Changing a nanobody against a ribosomal subunit interface protein

The target was a ribosomal subunit interface protein from unclassified Candidatus Rokubacteria, possibly a single domain of it.

Target sequence: MAAIKIEFRGSGEGRALRARVSAQLTGLVDALEFRPTSVRATFTDENGPKGGNAFRCALEVRLPRRTAVHVEAVSTTPRLAFDGGLAKLERQLARVRDTARALKRRPKKYFVAKRALSP

Starting nanobody, numbered sequentially along its chain: QVQLQESGGGLVQPGGSLRLSCAASGSISRIPRFGWYRQAPGKQREQVATILSGGLTKYADSVKGRFTISRDNAKNTVYLQMNSLKPEDTAVYYCNAQTFDDSDGEYSSWGQGTQVTVSS

Structure prediction before any mutation:
């Protein structure tokens, strides 16, 4: 049930880029063990009035019962910024997976006694 | 479109190992998703493992802990390391690339398959 939202700030969107981003983020969602509640991509043209080669892609994935994962990348084109951001996002999501697997090894039958000492 | 060719299948005893290779006709560094699929006689093709361009992987429950998918962009090859093989793993294994063409949208490329037989 993930909603995928794609936003362009400071420049017009490319139809082909929007379609590529949508397809690749859909593929990412399909590869996750958890279903994210939302996925957002935000593109920002960071150039001055003269133009240039600085484009930002911010990616956010919200997960049930967890802090959202946020990454950003800047590159010479919006597509390259997306490629860099996506690679970072995949690494961060792998860390979330690995942390979740480690927590499953905690002894549960003694959990109440130890929980009484925390926050 | 990228062309894919699998190799590395064969006959192996239970508990044995095989490494499947999927050679691509061009650069794989920008291909968003590769997968290994298998089809046993009388069954539907099923997903075995997936690897994304950034390295995130997913496995079918039946192969977790035994199989490992990897990609080597320098060799334009995707691998499936299969350990602790069981008779239930007997199938034709297919490599798949799912990619995006800016002009034509999403498309898939499939290899021809390689037979894996796990038998005493």
């Amino acid at each position: 049930m993930a909603a995928i939202k794609i936003e362009f700030r400071g420049s017009g969107e490319g139809r082909a880029l929007r379609a590529r981003v949508s397809a690749q983020l859909t593929g990412l969602v399909d590869a996750l063990e958890f279903r994210p509640t939302s996925v957002r991509a935000t593109f920002t043209d960071e150039n001055g009035p003269k133009g240039g080669n600085a484009f930002r892609c911010a990616l956010e994935v919200r997960l049930p019962r967890r802090t959202a994962v946020h990454v950003e990348a800047v590159s010479t084109t919006p597509r390259l910024a997306f490629d860099g951001g996506l690679a970072k996002l995949e690494r961060q999501l792998a860390r979330v997976r690995d942390t979740a697997r480690a927590l499953k090894r905690r002894p549960k039958k003694y959990f109440v006694a130890k929980r009484a000492l925390s926050p | 479109q990228v062309q894919l060719q699998e190799s590395g299948g064969g006959l192996v005893q239970p508990g044995g190992s095989l490494r499947l290779s999927c050679a691509a006709s061009g650069s794989i560094s920008r291909i968003p998703r590769f997968g290994w699929y298998r089809q046993a006689p009388g069954k539907q093709r099923e997903q075995v493992a997936t690897i994304l361009s950034g390295g995130l992987t997913k496995y079918a429950d039946s192969v977790k802990g035994r199989f490992t998918i990897s990609r080597d962009n320098a060799k334009n090859t995707v691998y499936l390391q299969m350990n602790s093989l069981k008779p239930e793993d007997t199938a034709v294994y297919y490599c798949n690339a799912q990619t995006f063409d800016d002009s034509d949208g999403e498309y898939s490329s499939w290899g021809q398959g390689t037979q894996v037989t796990v038998s005493s």

All structures and binding effects here were predicted by computation, and none is an experimental finding.

1. The first mutant was D102Y, in the binder's CDR3, where Asp102 formed a salt bridge with the target's Arg20. Predicted engagement of the target waned. Tyr102 rested against the target's Ala16 instead, and that small nonpolar contact probably could not repay the lost charge pair.

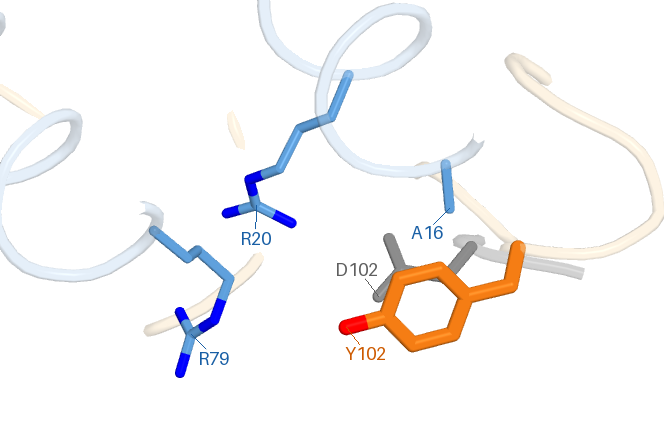
D102Y with the target's Ala16, Arg20 and Arg79, showing the old side chain in gray, the new one in orange and target residues in blue. Here and below, any dashes link polar atoms that lie close in one sampled model; the description keeps to bonds found in a majority of the models.

2. Next came S53E, F100M and D102N together. Ser53, in CDR2, grazed the target's Glu90; Phe100 lay against its Ala19, Arg20 and Ala23; and Asp102 paired with Arg20. The calculation placed this mutant far below the running best. No reliable binding arrangement emerged. An acid beside Glu90, a missing aromatic ring and a neutralized salt bridge were all plausible culprits.

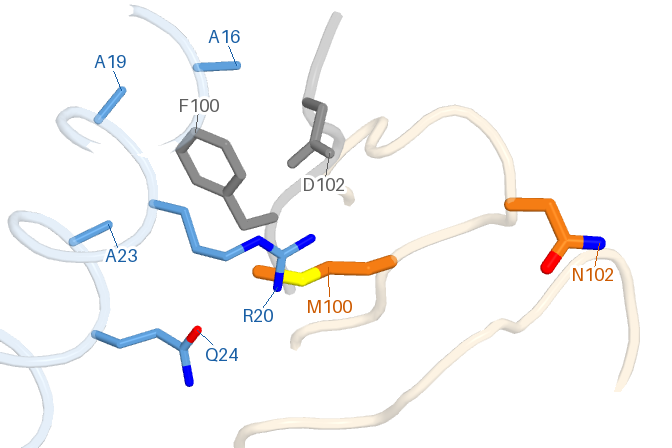
F100M and D102N overlaid on the earlier pose, with the target's Ala16, Ala19, Arg20, Ala23 and Gln24.

3. S53T added a methyl group to the serine that grazed the target's Glu90. Modelled binding deteriorated against the running best. Thr53 brushed Glu90 just as lightly, so the contacts did not explain the loss.

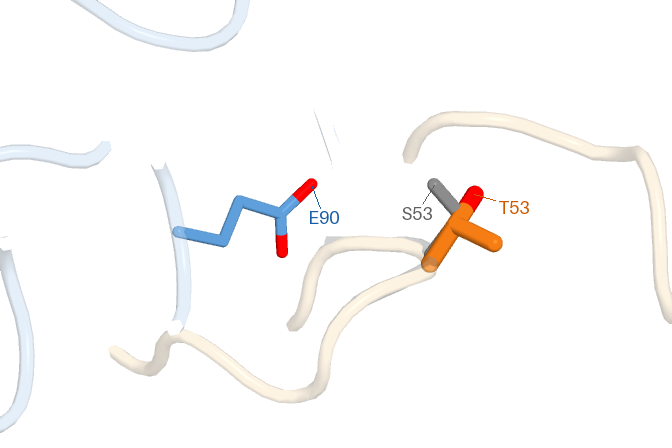
S53T with the target's Glu90, the old binder overlaid on the new pose.

4. This mutant combined G54Q and D101T. Gly54, in CDR2, hydrogen-bonded through its backbone to the target's Glu90, while Asp101 had no lasting contact. Predicted recognition was far better, and the mutant became the running best. Gln54 kept the backbone bond, packed against the target's Ala87, Glu90 and Arg91, and hydrogen-bonded to Arg91. Thr101 merely skimmed Arg20. Elsewhere, Ser53 gained a hydrogen bond to Glu90 as Gly55 lost one, and Phe100 traded the target's Ala19 for Gln24. Asp102 lost its bridge to Arg20, while the binder's Asp104 settled against the target's Ala16. Glutamine's reach and polar tip offered a likely explanation, though neither change was tried alone.

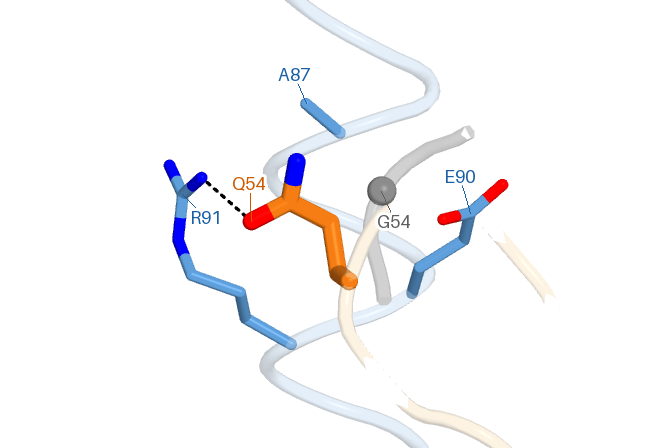
G54Q with the target's Ala87, Glu90 and Arg91.

5. P32F and D104W introduced two aromatic rings. Pro32, in CDR1, lightly touched the target's Gln24, and Asp104 packed against its Ala16 and Arg20, with salt bridges to Arg20 and Arg79. One would expect this mutant to bind far more weakly than the running best. Its position on the target was uncertain. Either ring may have crowded the interface, and tryptophan offered the arginines no countercharge.

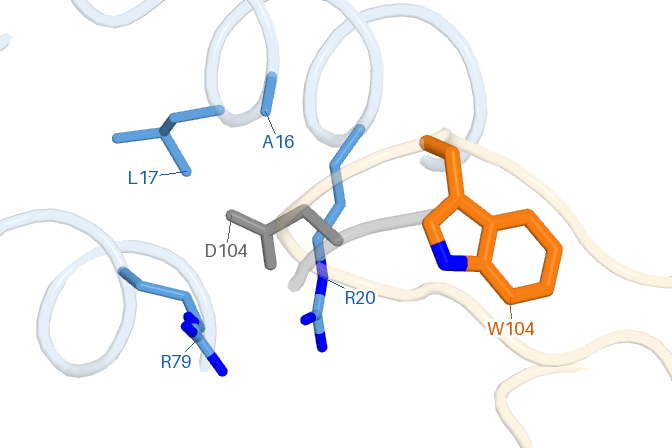
D104W overlaid on the earlier pose, with the target's Ala16, Leu17, Arg20 and Arg79.

6. L52M, T57R and F100N changed three contacting residues. Leu52 nestled against the target's Leu28, Ala31 and Glu90; Thr57 hydrogen-bonded to its Arg97; and Phe100 covered its Arg20, Ala23 and Gln24. The combination seemed to hurt predicted binding badly. No dependable complex was found. Disturbing two hydrophobic contacts, or setting arginine near Arg97, could have been responsible.

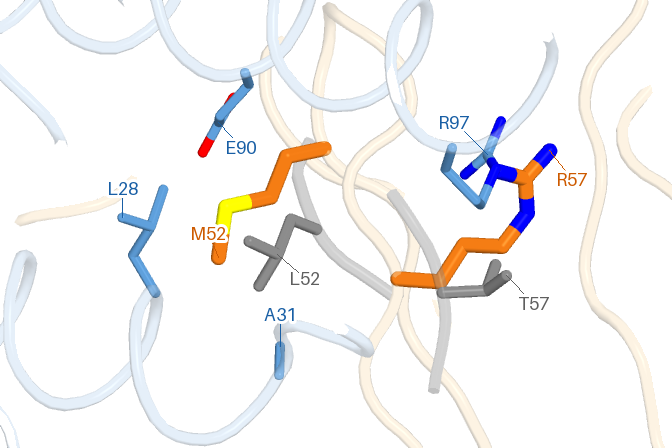
L52M and T57R with the target's Leu28, Ala31, Glu90 and Arg97.

7. T57Q came with S103I. Thr57 hydrogen-bonded to the target's Arg97, and Ser103 just reached its Ala16. Computed engagement fell sharply. The mutant had no well-defined placement, and either larger side chain might have been hard to accommodate.

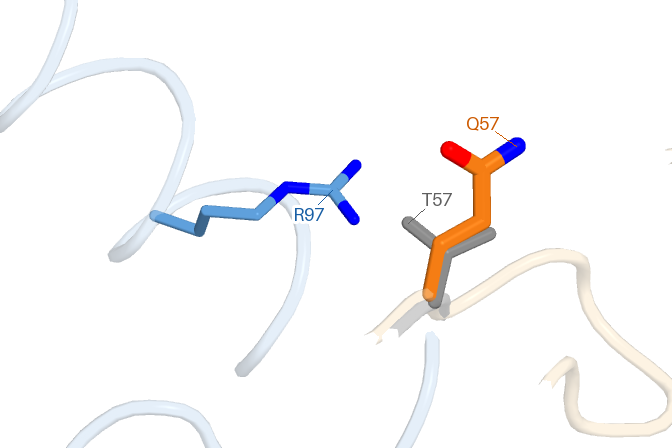
T57Q with the target's Arg97.

8. K58S shortened a CDR2 lysine that lay against the target's Ala31 and hydrogen-bonded to the backbone of its Asp30. The prediction put it far below the running best. This one change left no trustworthy pose, suggesting that lysine's long stem and charged tip formed an anchor that serine was too short to replace.

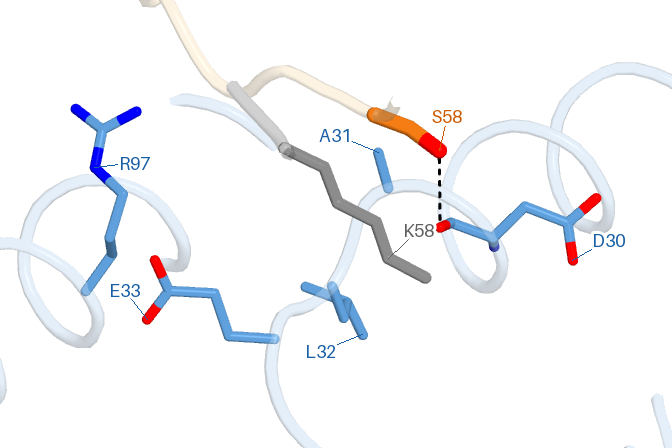
K58S with the target's Asp30, Ala31, Leu32, Glu33 and Arg97.

9. S53G was paired with E106Y. Ser53 hydrogen-bonded to the target's Glu90 through both backbone and side chain, while Glu106 brushed its Ala23. Predicted binding deteriorated greatly. The model could not settle on a complex. Glycine may have loosened CDR2, or tyrosine may have disturbed CDR3.

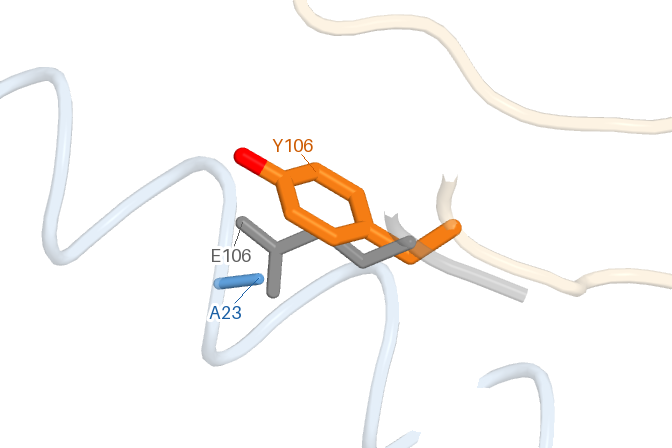
E106Y with the target's Ala23.

10. The next mutant carried T50P, Y59D and D104E. Thr50 and Tyr59 had no persistent target contacts, whereas Asp104 bridged the target's Arg20 and Arg79. Modelled recognition was poorer. Pro50 and Leu56 picked up the target's Ala31, and Lys58 its Glu33, but neither Asp59 nor Glu104 held a contact. Losing the CDR3 contacts may have outweighed the gains in CDR2.

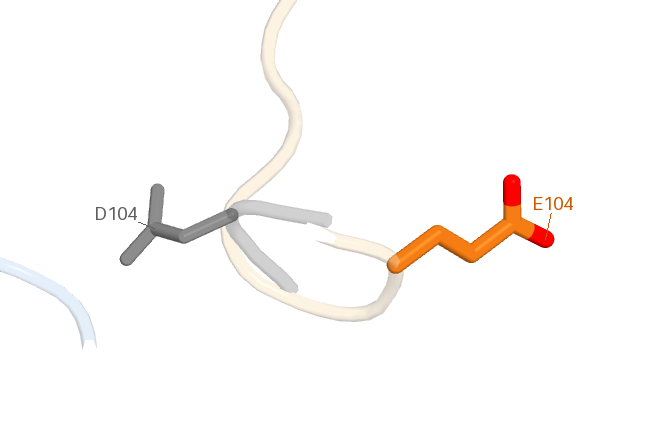
D104E, with the old binder overlaid on the new pose and no target residue close enough to draw.

11. Q54N and T57W followed. Gln54 lay along the target's Ala87, Glu90 and Arg91, hydrogen-bonding to the last two, and Thr57 bonded to its Arg97. This mutant would be expected to bind much more weakly than the running best. No convincing arrangement appeared. Asparagine may have fallen short of Arg91, or tryptophan may have been too bulky.

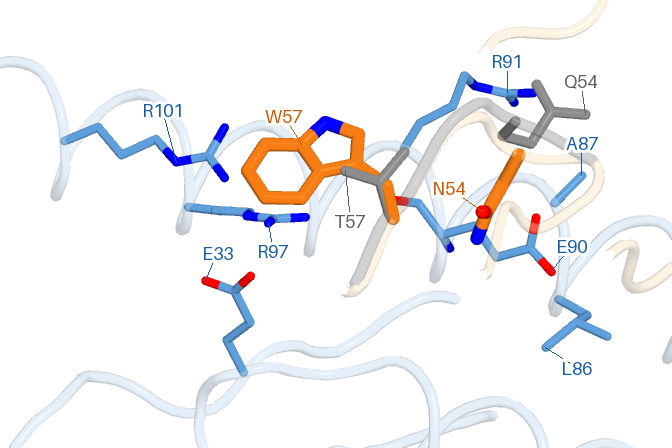
Q54N and T57W overlaid on the earlier pose, with target residues including Glu90, Arg91 and Arg97.

12. T57S removed a methyl group from the threonine that hydrogen-bonded to the target's Arg97. It seemed to help predicted binding, and the mutant became the running best. Ser57 only skimmed the target's Ala31 and Arg97, so the hydrogen bond was apparently dispensable. The contacts did not explain the gain, although a preference for small size would fit the earlier mutants with arginine, glutamine or tryptophan here.

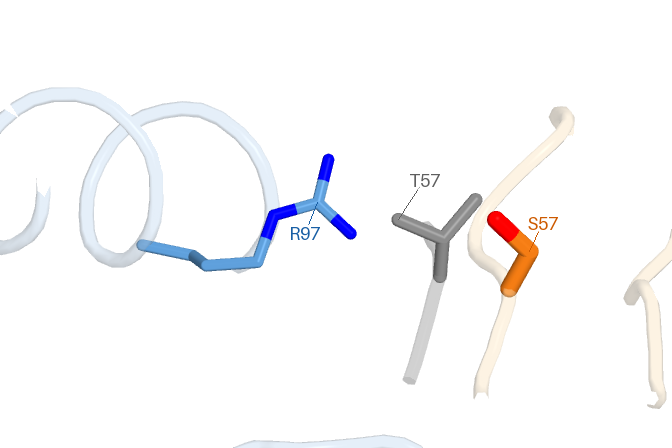
T57S with the target's Arg97.

13. S53R, L56I and G105R arrived together. Ser53 hydrogen-bonded to the target's Glu90. Leu56 packed against its Ala31, Glu90 and Ala94, with a backbone bond to Glu90, and Gly105 had no stable contact. Predicted engagement intensified, and all three changes entered the running best. Arg53 bonded to Glu90 through its backbone, Ile56 kept the packing without the backbone bond, and Arg105 found no steady partner. Positive charge near Glu90 may have helped, but no salt bridge appeared and no single change could be credited.

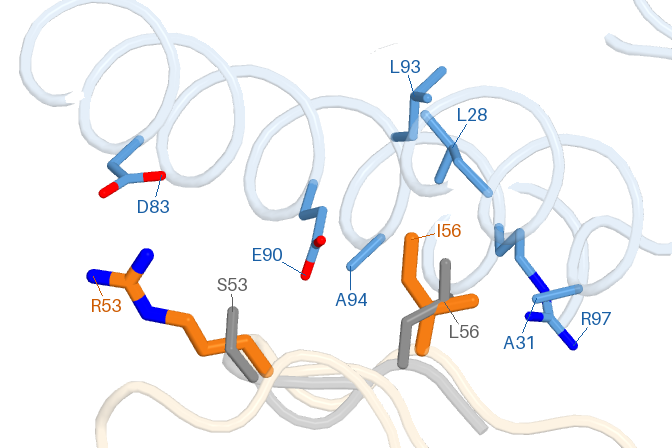
L56I and S53R with target residues including Ala31, Asp83, Glu90 and Ala94.

14. R33Q replaced a CDR1 arginine that only grazed the target's Gly27. The calculation placed it far below the running best. No credible pose remained, which so faint a contact did not explain. Arg33 may have supported the binding loops or supplied useful charge.

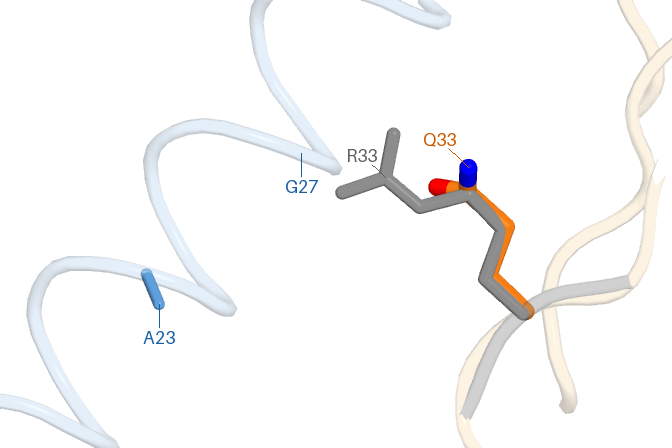
R33Q overlaid on the earlier pose, with the target's Ala23 and Gly27.

15. D104N neutralized the aspartate that packed against the target's Ala16 and Arg20 and bridged its Arg20 and Arg79. Predicted binding held about steady, and the running best kept Asp104. Asn104 retained the packing, added the target's Leu17 and hydrogen-bonded to Arg20, while the binder's Arg30 came near the like-charged Arg79. A short polar side chain evidently could stand in for the salt bridges.

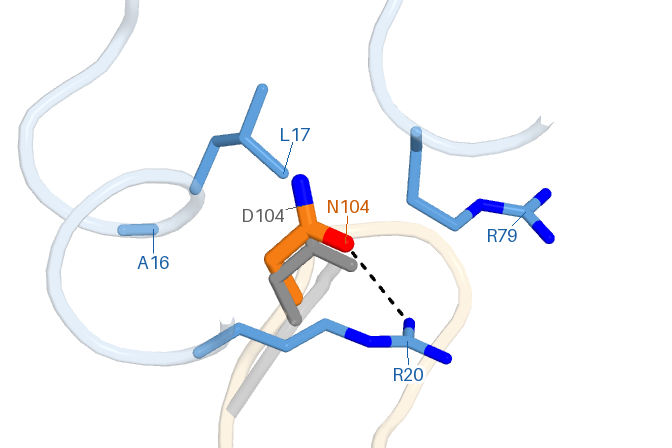
D104N with the target's Ala16, Leu17, Arg20 and Arg79.

16. This mutant combined R53Y, I56L and D104E. Arg53 made a backbone bond to the target's Glu90, Ile56 lay against its Ala31, Glu90 and Ala94, and Asp104 bridged its Arg20 and Arg79. Computed recognition was far poorer. Tyr53 kept the backbone bond, but Leu56 packed only on Ala94, and Glu104 kept both bridges while losing its packing on Arg20. Looser packing or the lost charge at position 53 may have contributed.

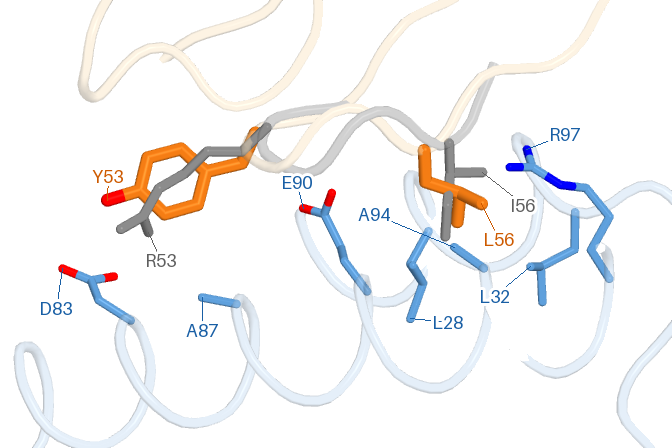
I56L and R53Y with target residues including Leu28, Asp83, Glu90 and Ala94.

The best design overall came from mutant 13 and carried S53R, G54Q, L56I, T57S, D101T and G105R. It was predicted to bind far better than the start, with a confidently modelled interface.

Final sequence: QVQLQESGGGLVQPGGSLRLSCAASGSISRIPRFGWYRQAPGKQREQVATILRQGISKYADSVKGRFTISRDNAKNTVYLQMNSLKPEDTAVYYCNAQTFTDSDREYSSWGQGTQVTVSS

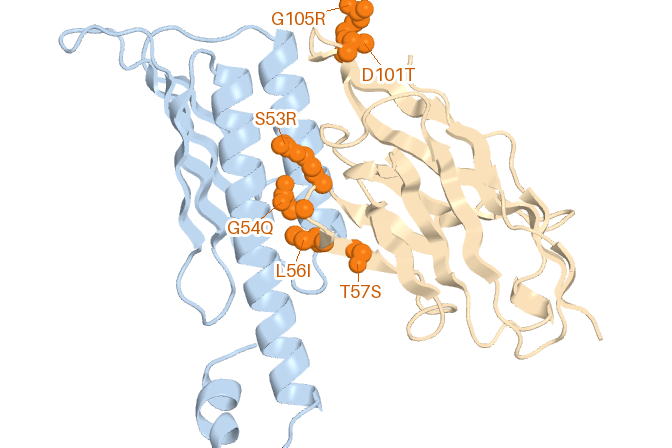
The final complex, with the target pale blue, the binder pale orange and side chains that differ from the start as orange spheres.

The predictions favored a binder that gripped the target's helices mainly through CDR2 and CDR3. In CDR2, that meant hydrophobic Leu52 and Ile56 around the target's Ala31 and Glu90, backbone hydrogen bonds from positions 53 and 54 to Glu90, and a glutamine at 54 reaching Arg91. It also meant a small serine at 57 and a long lysine at 58 reaching the backbone of the target's Asp30. In CDR3, aromatic Phe100 covered the target's Arg20, Ala23 and Gln24, while position 104 accepted aspartate or asparagine beside Arg20. In CDR1, Pro32 rested on the target's Gln24.

The clearest predicted warnings were against serine at 58 and glutamine in place of Arg33, followed by threonine at 53 and tyrosine at 102 in the starting design. Large residues at 57, longer ones at 104 and replacements for Phe100 also looked unfavorable, though they were tried only alongside other changes.